# Side-chain swaps in an antibody Fv against L-rhamnose mutarotase

The target is bacterial L-rhamnose mutarotase: MARVGFTMKIKPEYREEYLKIHENVDHPLIDEYRRLGVNNYAIYLAEDGTLFAFLECDDFEAYKKAVEGSPNQKAWGTKVYHMFDIKPDQPGGLVMLTEAFHMDQKTP

The starting binder is an antibody Fv: VH: QVQLKESGPDLVQPSQTLSLTCTVSGFSPSSVSDHWVRQPPGKGLEWVGTLTSYGDTYYNSALKSRLSISRDTSKNQVFLKLSSLETEDTAMYYCTRSYSFLFIGPVLTYWGQGTSVTVSS VL: DIQMTQTTSSLSASLGDRVTFSCRASQDIDLDVNWYQQKPDGTVKLLIFYTLLLYSGVPSRFSGSGSGTDYSLTIANLEQEDFATYFCQQYFDYPLTFGSGTKLEIK

The site combines a helical stretch of the target, including Lys64, Lys65, Lys74, Thr78 and Tyr81, with loops carrying Glu68 and Pro88 through Pro91. Antibody residues are labelled heavy or light and numbered sequentially along each chain. All structures and binding effects described here are computed, not measured at the bench. Each candidate is built from and compared with the current lead, initially the starting Fv.

## Heavy F101M + light D32I

With heavy F101M + light D32I, the predicted effect is strongly negative. In the starting Fv, heavy Phe101 in CDR-H3 rests against target Phe60, Lys64 and Leu94, while light Asp32 in CDR-L1 forms a salt bridge with target Lys74. The candidate cannot be placed reliably. Losing the ring, the charge or both could be responsible.

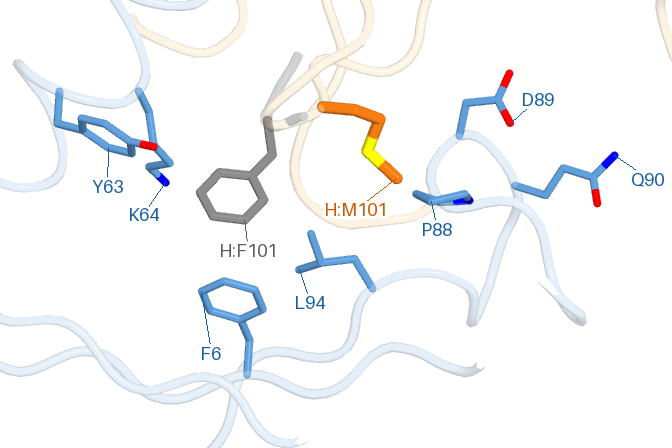
Heavy F101M near target Phe6, Tyr63, Lys64 and Leu94, with the old side chain gray, the new one orange and target residues blue. Here and below, any dashes link polar atoms that lie close in one sampled model; the text follows the consensus of the predictions, so the two can differ.

## Heavy Y54F + I104M

Heavy Y54F + I104M is a better predicted binder and becomes the current lead. In CDR-H2, heavy Phe54 gives up the tyrosine's hydrogen bond to target Glu68 but lies against Lys64 as well as Lys65. In CDR-H3, heavy Ile104 only grazes the target, whereas the longer, flexible methionine settles against target Lys74 and Gly77. Better nonpolar packing is a plausible cause, though neither swap is tested alone.

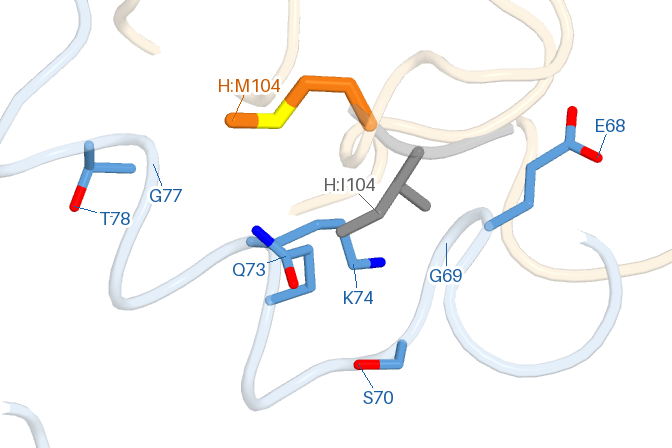
Heavy I104M near target Glu68, Gln73, Lys74 and Gly77.

## Heavy F54L + light Y50H

Heavy F54L + light Y50H is predicted to destabilize the complex severely. The current lead sets heavy Phe54 against target Lys64 and Lys65, and light Tyr50 in CDR-L2 against target Lys74 and Thr78. No dependable binding mode emerges for the candidate. Broad rings may cover the lysines' hydrocarbon stems better than these smaller replacements do.

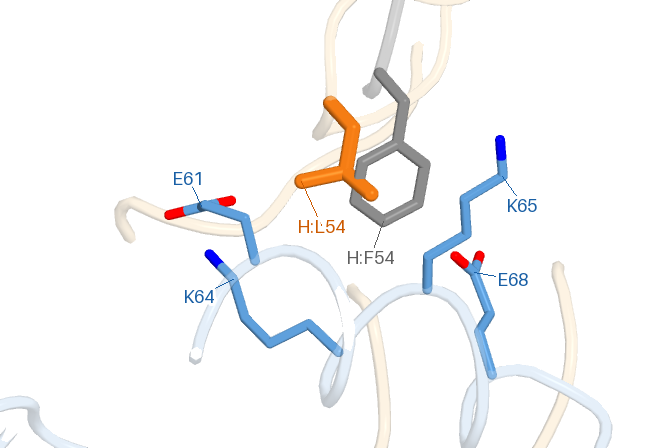
Heavy F54L near target Glu61, Lys64, Lys65 and Glu68.

## Heavy S100T + F101W

Heavy S100T + F101W is predicted to be harmless but brings no gain, so it is not kept. Within CDR-H3, heavy Thr100 meets target Glu68 more fully than serine does. Heavy Trp101 extends the phenylalanine's contact with target Leu94 to Phe6, Phe60, Lys64 and Met96, and light Ser56 gains a hydrogen bond to target Gln90. The larger ring appears to fit, but the contacts do not explain why the prediction stays level.

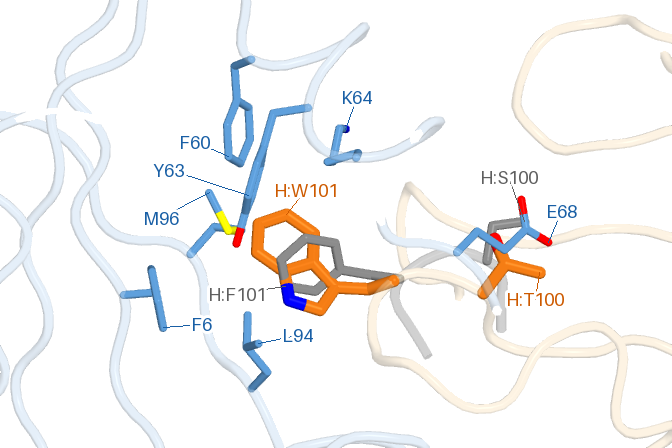
Heavy F101W + S100T near target Phe6, Phe60, Glu68, Leu94 and Met96.

## Heavy M104Q + light Y50Q

The modelled interaction gets much weaker with heavy M104Q + light Y50Q. Heavy Met104 and light Tyr50 both lean on target Lys74, also reaching Gly77 and Thr78, respectively. With glutamines in their place, the Fv's position is uncertain. Polar amides may be poor substitutes for nonpolar surface along this helix.

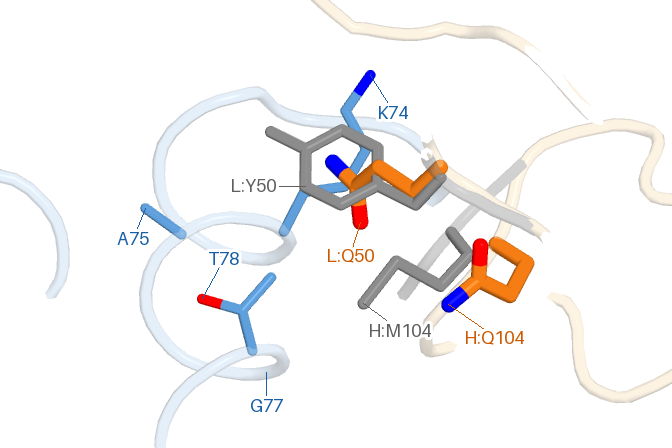
Heavy M104Q + light Y50Q, laid onto the earlier design's pose, near target Lys74, Gly77 and Thr78.

## Heavy F27I + Y110A

Heavy F27I + Y110A is a poorer predicted binder. Heavy Phe27 in CDR-H1 covers target Pro91, and heavy Tyr110 in CDR-H3 hydrogen-bonds to the backbone of target Asp89. Neither replacement keeps a consistent contact, probably for lack of reach. Heavy Pro29 moves against Pro91, apparently without making up the loss.

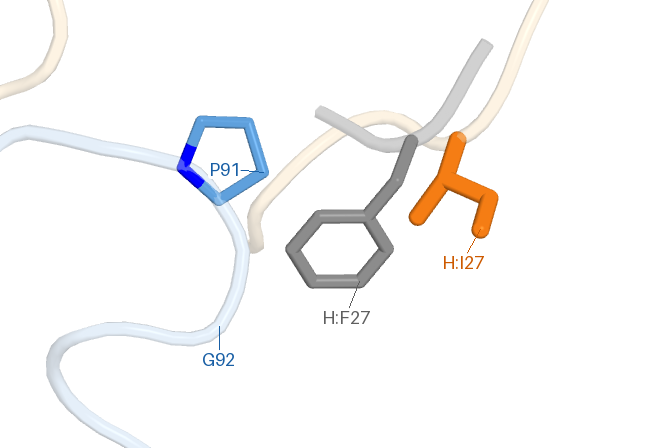
Heavy F27I near target Pro91 and Gly92.

## Heavy S100K

Heavy S100K alone is predicted to be very harmful. Heavy Ser100 just brushes target Glu68, and although lysine could in principle pair with that acid, the candidate yields no trustworthy complex. A long, charged side chain may not fit at this point in CDR-H3.

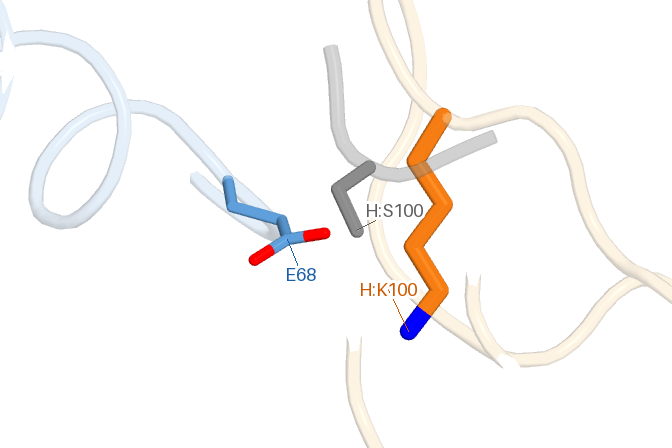
Heavy S100K beside target Glu68.

## Heavy F103I + light Y55T

For heavy F103I + light Y55T, the predicted effect is negative. Heavy Phe103 in CDR-H3 lies against target Gln73 and Gly77; isoleucine instead touches Tyr81 and makes a backbone-to-backbone hydrogen bond with Gly69. In CDR-L2, light Thr55 loses the tyrosine's hydrogen bond to target Gln90. Added contacts with target Phe60 and Pro91 elsewhere do not appear to offset the removal of these rings.

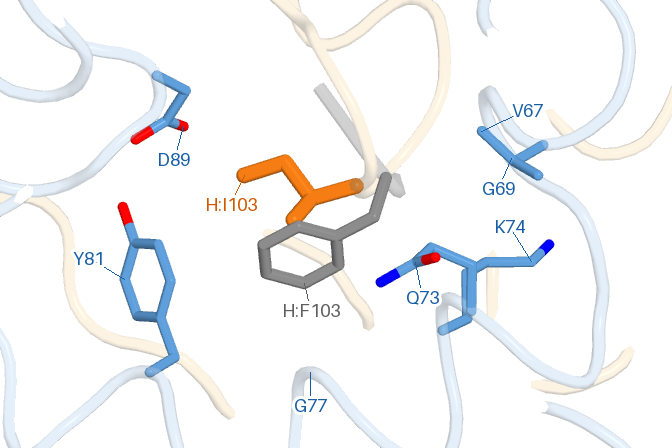
Heavy F103I near target Gly69, Gln73, Gly77 and Tyr81.

## Heavy F103Y

Heavy F103Y is predicted to stabilize the complex greatly and becomes the current lead, retaining heavy Phe54 and Met104. Heavy Tyr103 keeps the contact with target Gln73, trades Gly77 for Lys64 and Val67, and forms a backbone-to-backbone hydrogen bond with Gly69. Heavy Phe101 now meets target Tyr81 and heavy Tyr110 rests against target Asp89, while light Tyr55 loses its bond to target Gln90.

Heavy Ile103 also bonds to target Gly69, so that bond alone is unlikely to explain the gain. The hydroxyl has no identified partner; the benefit may come from how the ring and its loop are reseated.

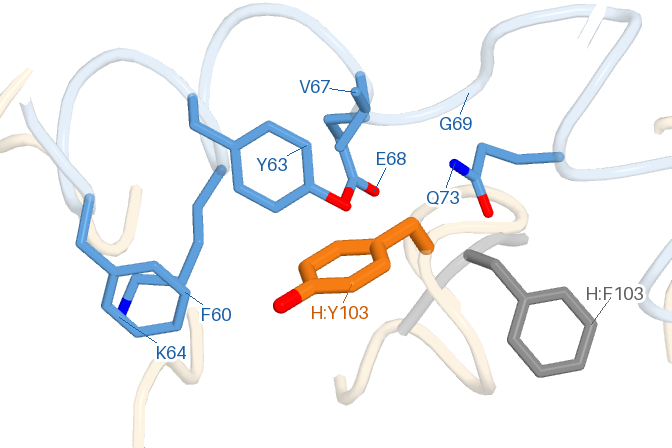
Heavy F103Y near target Lys64, Val67, Gly69 and Gln73.

## Heavy S31N

Heavy S31N gives a much poorer predicted binder. In CDR-H1, heavy Ser31 hydrogen-bonds to target Lys64, which asparagine only skims. The Fv repositions, separating heavy Phe27, Pro29 and Phe101 from target Gln90, Asp89 and Tyr81, respectively, while heavy Leu102 finds target Phe6, Phe60 and Tyr63. The short hydroxyl seems to offer a geometry that the amide cannot match.

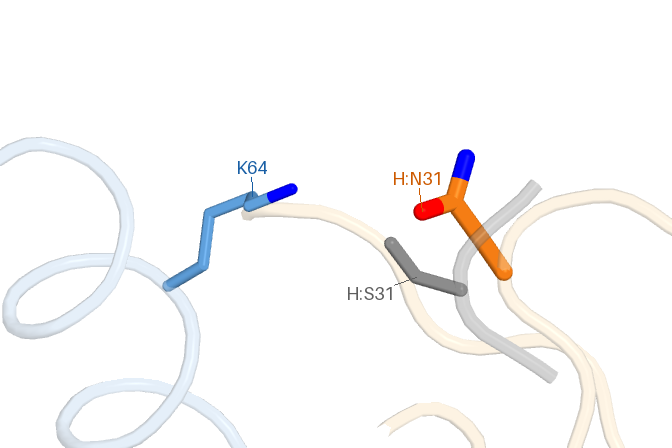
Heavy S31N beside target Lys64.

## Heavy S33Y + S100G

Heavy S33Y + S100G is predicted to be highly harmful. In the current lead, heavy Ser100 hydrogen-bonds to target Glu68, and heavy Ser33 in CDR-H1 has no lasting contact. Heavy Tyr33 takes over bonding to Glu68 as heavy Gly100 nearly loses touch. The Fv moves, breaking CDR-H1 contacts with target Lys64, Asp89 and Gln90. Reaching Glu68 from another position does not seem to preserve the overall fit.

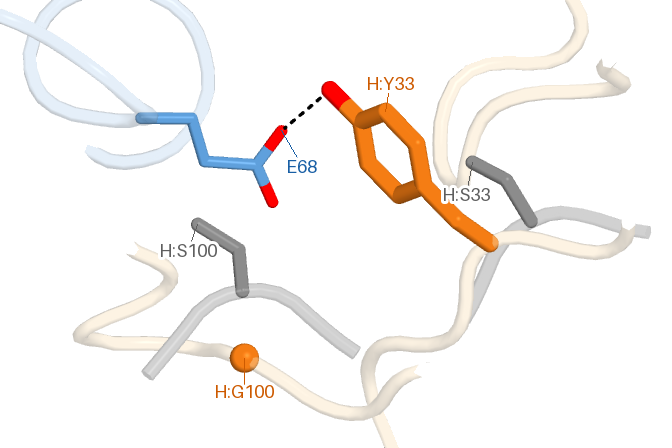
Heavy S33Y + S100G beside target Glu68.

## Heavy S100G + light D30L

With heavy S100G + light D30L, the modelled interaction weakens sharply. Heavy Gly100 again lacks the serine's bond to target Glu68, and light Leu30 in CDR-L1 cannot replace the aspartate's salt bridge to target Lys74. The Fv sits differently, with heavy Phe101 leaving target Tyr81 for Lys64 and Leu94. Either lost polar link could account for the decline.

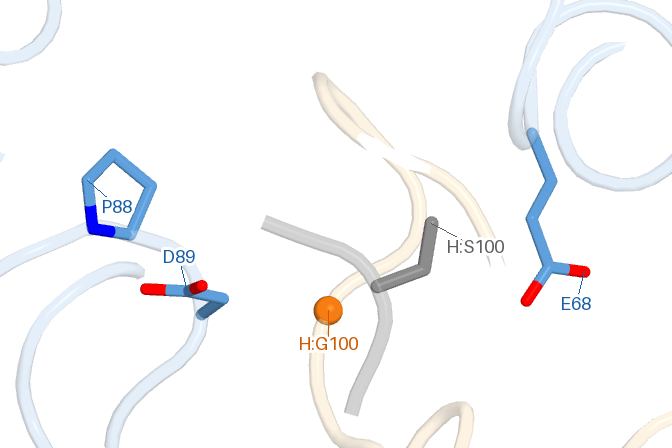
Heavy S100G near target Glu68, Pro88 and Asp89.

## Heavy L102I + light D32N

Heavy L102I + light D32N has a large negative predicted effect. Heavy Leu102 in CDR-H3 nestles against target Tyr81 and Phe84, whereas isoleucine contacts Leu94. Light Asn32 reduces the salt bridge with target Lys74 to a hydrogen bond. The binding mode changes and CDR-H1 loses contacts. Both swaps are conservative, suggesting that branching, charge or both matter here.

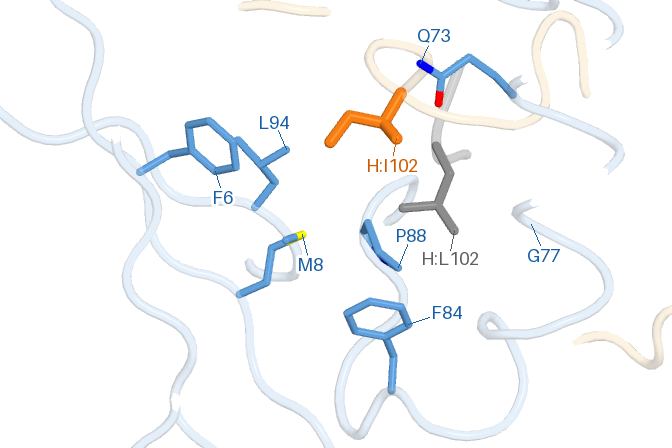
Heavy L102I near target Phe6, Phe84, Pro88 and Leu94.

## Light L53N

Light L53N is predicted to destabilize the complex substantially. In CDR-L2, light Leu53 lies against target Tyr81; asparagine instead touches and hydrogen-bonds to Thr78. Light Ser56 gains contact with target Lys87, but heavy Ser31, Gly105 and Tyr110 lose hydrogen bonds to target Lys64, Glu68 and Asp89, respectively. Nonpolar cover of Tyr81 appears to be worth more than the new polar contact.

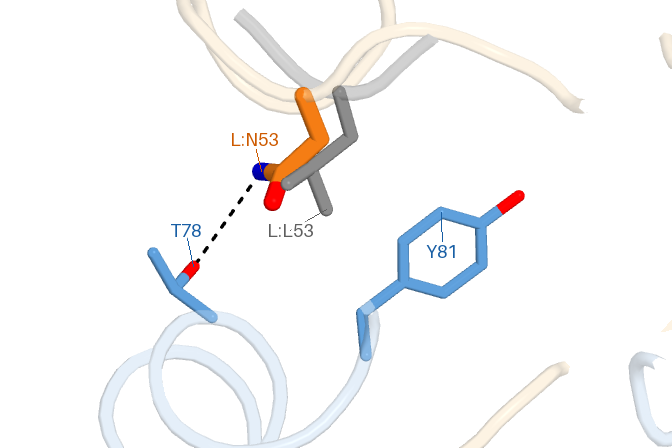
Light L53N near target Thr78 and Tyr81.

## Heavy F101G + L102I

Heavy F101G + L102I is a far poorer predicted binder. Glycine removes the ring that meets target Tyr81 and Asp89. Heavy Ile102 leaves target Tyr81 and Phe84 for Leu94, its backbone bonding to Asp89. The Fv rearranges, with heavy Tyr103 reaching target Gly77, Val80 and Tyr81. Lost bulk and a more flexible CDR-H3 may both contribute.

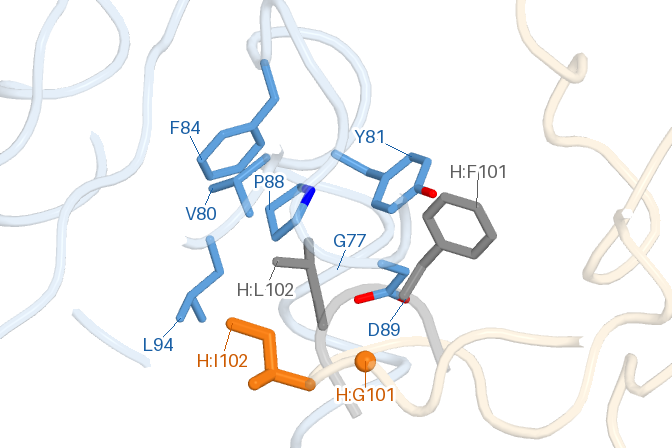
Heavy L102I + F101G near target Tyr81, Phe84, Asp89 and Leu94.

## Heavy L102I + light L53N

The modelled interaction becomes far weaker with heavy L102I + light L53N. Both leucines contact target Tyr81 in the current lead. In the displaced Fv, heavy Ile102 only grazes target Gln73, and light Asn53 bonds to target Thr78. Because light L53N is already very harmful in prediction by itself, the isoleucine's share is unresolved.

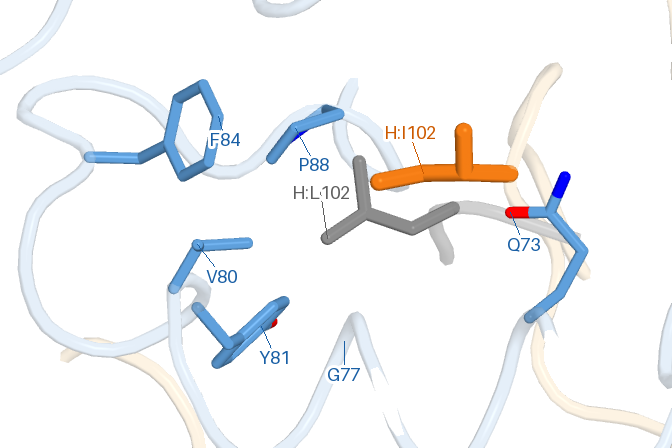
Heavy L102I near target Gln73, Tyr81 and Phe84.

## Heavy P29H

Heavy P29H has a strongly negative predicted effect. Heavy Pro29 in CDR-H1 rests against target Asp89, while histidine makes no persistent contact. Heavy Phe27, Ser31 and Leu102 also lose their links to target Gln90, Lys64 and Phe84, respectively. Proline's rigid backbone may hold the loop in a shape that serves its neighbours.

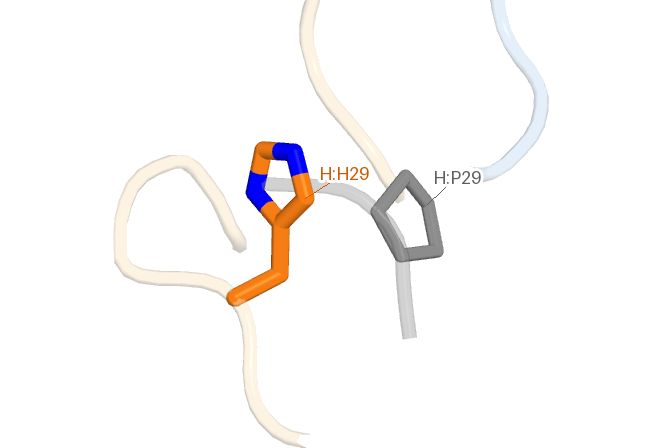
Heavy P29H, with the old binder laid onto the new pose and no target residue close enough to draw.

## Heavy F101G + M104V

Heavy F101G + M104V is predicted to be severely harmful. Heavy Gly101 keeps neither of the phenylalanine's contacts with target Tyr81 and Asp89, and heavy Val104 touches Asp89 instead of the methionine's Lys74 and Gly77. The Fv reorients and again loses CDR-H1 contacts. Shrinking both side chains probably leaves CDR-H3 unable to fill the site as before.

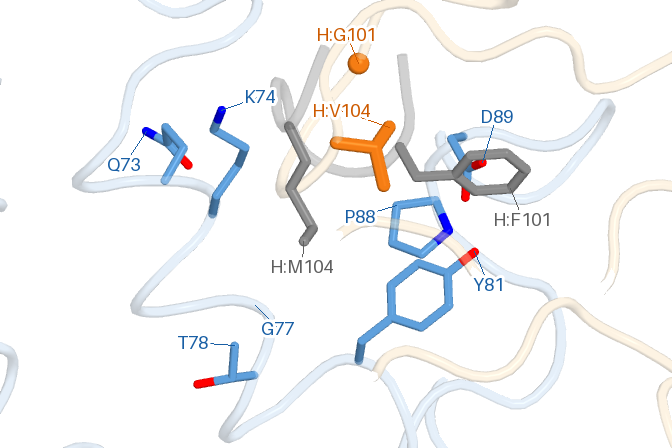
Heavy M104V + F101G near target Lys74, Gly77, Tyr81 and Asp89.

## The final design

The best design carries heavy Y54F + F103Y + I104M: VH: QVQLKESGPDLVQPSQTLSLTCTVSGFSPSSVSDHWVRQPPGKGLEWVGTLTSFGDTYYNSALKSRLSISRDTSKNQVFLKLSSLETEDTAMYYCTRSYSFLYMGPVLTYWGQGTSVTVSS VL: DIQMTQTTSSLSASLGDRVTFSCRASQDIDLDVNWYQQKPDGTVKLLIFYTLLLYSGVPSRFSGSGSGTDYSLTIANLEQEDFATYFCQQYFDYPLTFGSGTKLEIK

It is a far better predicted binder than the starting Fv, and its interface is modelled with confidence.

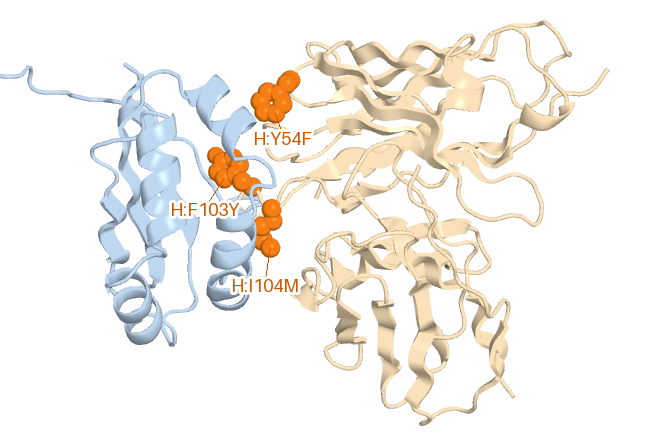
The whole final complex, with the target pale blue, the binder pale orange and side chains that differ from the start as orange spheres.

## What the predictions favor against this target

The predictions favor large aromatic and nonpolar side chains at the centre of CDR-H3. Heavy Tyr103, against target Lys64, Val67 and Gln73, gives the clearest individual gain. Heavy Phe101 and Leu102 join light Phe49 and Leu53 around target Tyr81. Heavy Phe54 lies across target Lys64 and Lys65, while heavy Met104 and light Tyr50 cover Lys74.

Around this core, the favored design pairs acids with target lysines: light Asp30 and Asp32 with Lys74, and heavy Asp56 with Lys65. Small hydroxyls at heavy Ser31 and Ser100 bond to target Lys64 and Glu68. Heavy Phe27, Pro29, Tyr99 and Tyr110, with light Tyr55, hold the target loop from Pro88 to Pro91.

The clearest swaps to avoid, each predicted to be very harmful alone, are heavy S31N, P29H and S100K and light L53N. Paired swaps also argue, less directly, against shrinking contact rings, neutralizing the acids near target Lys74, placing glycine at heavy 100 or 101, and replacing heavy Leu102 with isoleucine. A new contact is no assurance of a predicted gain, especially when it displaces the contacts around it.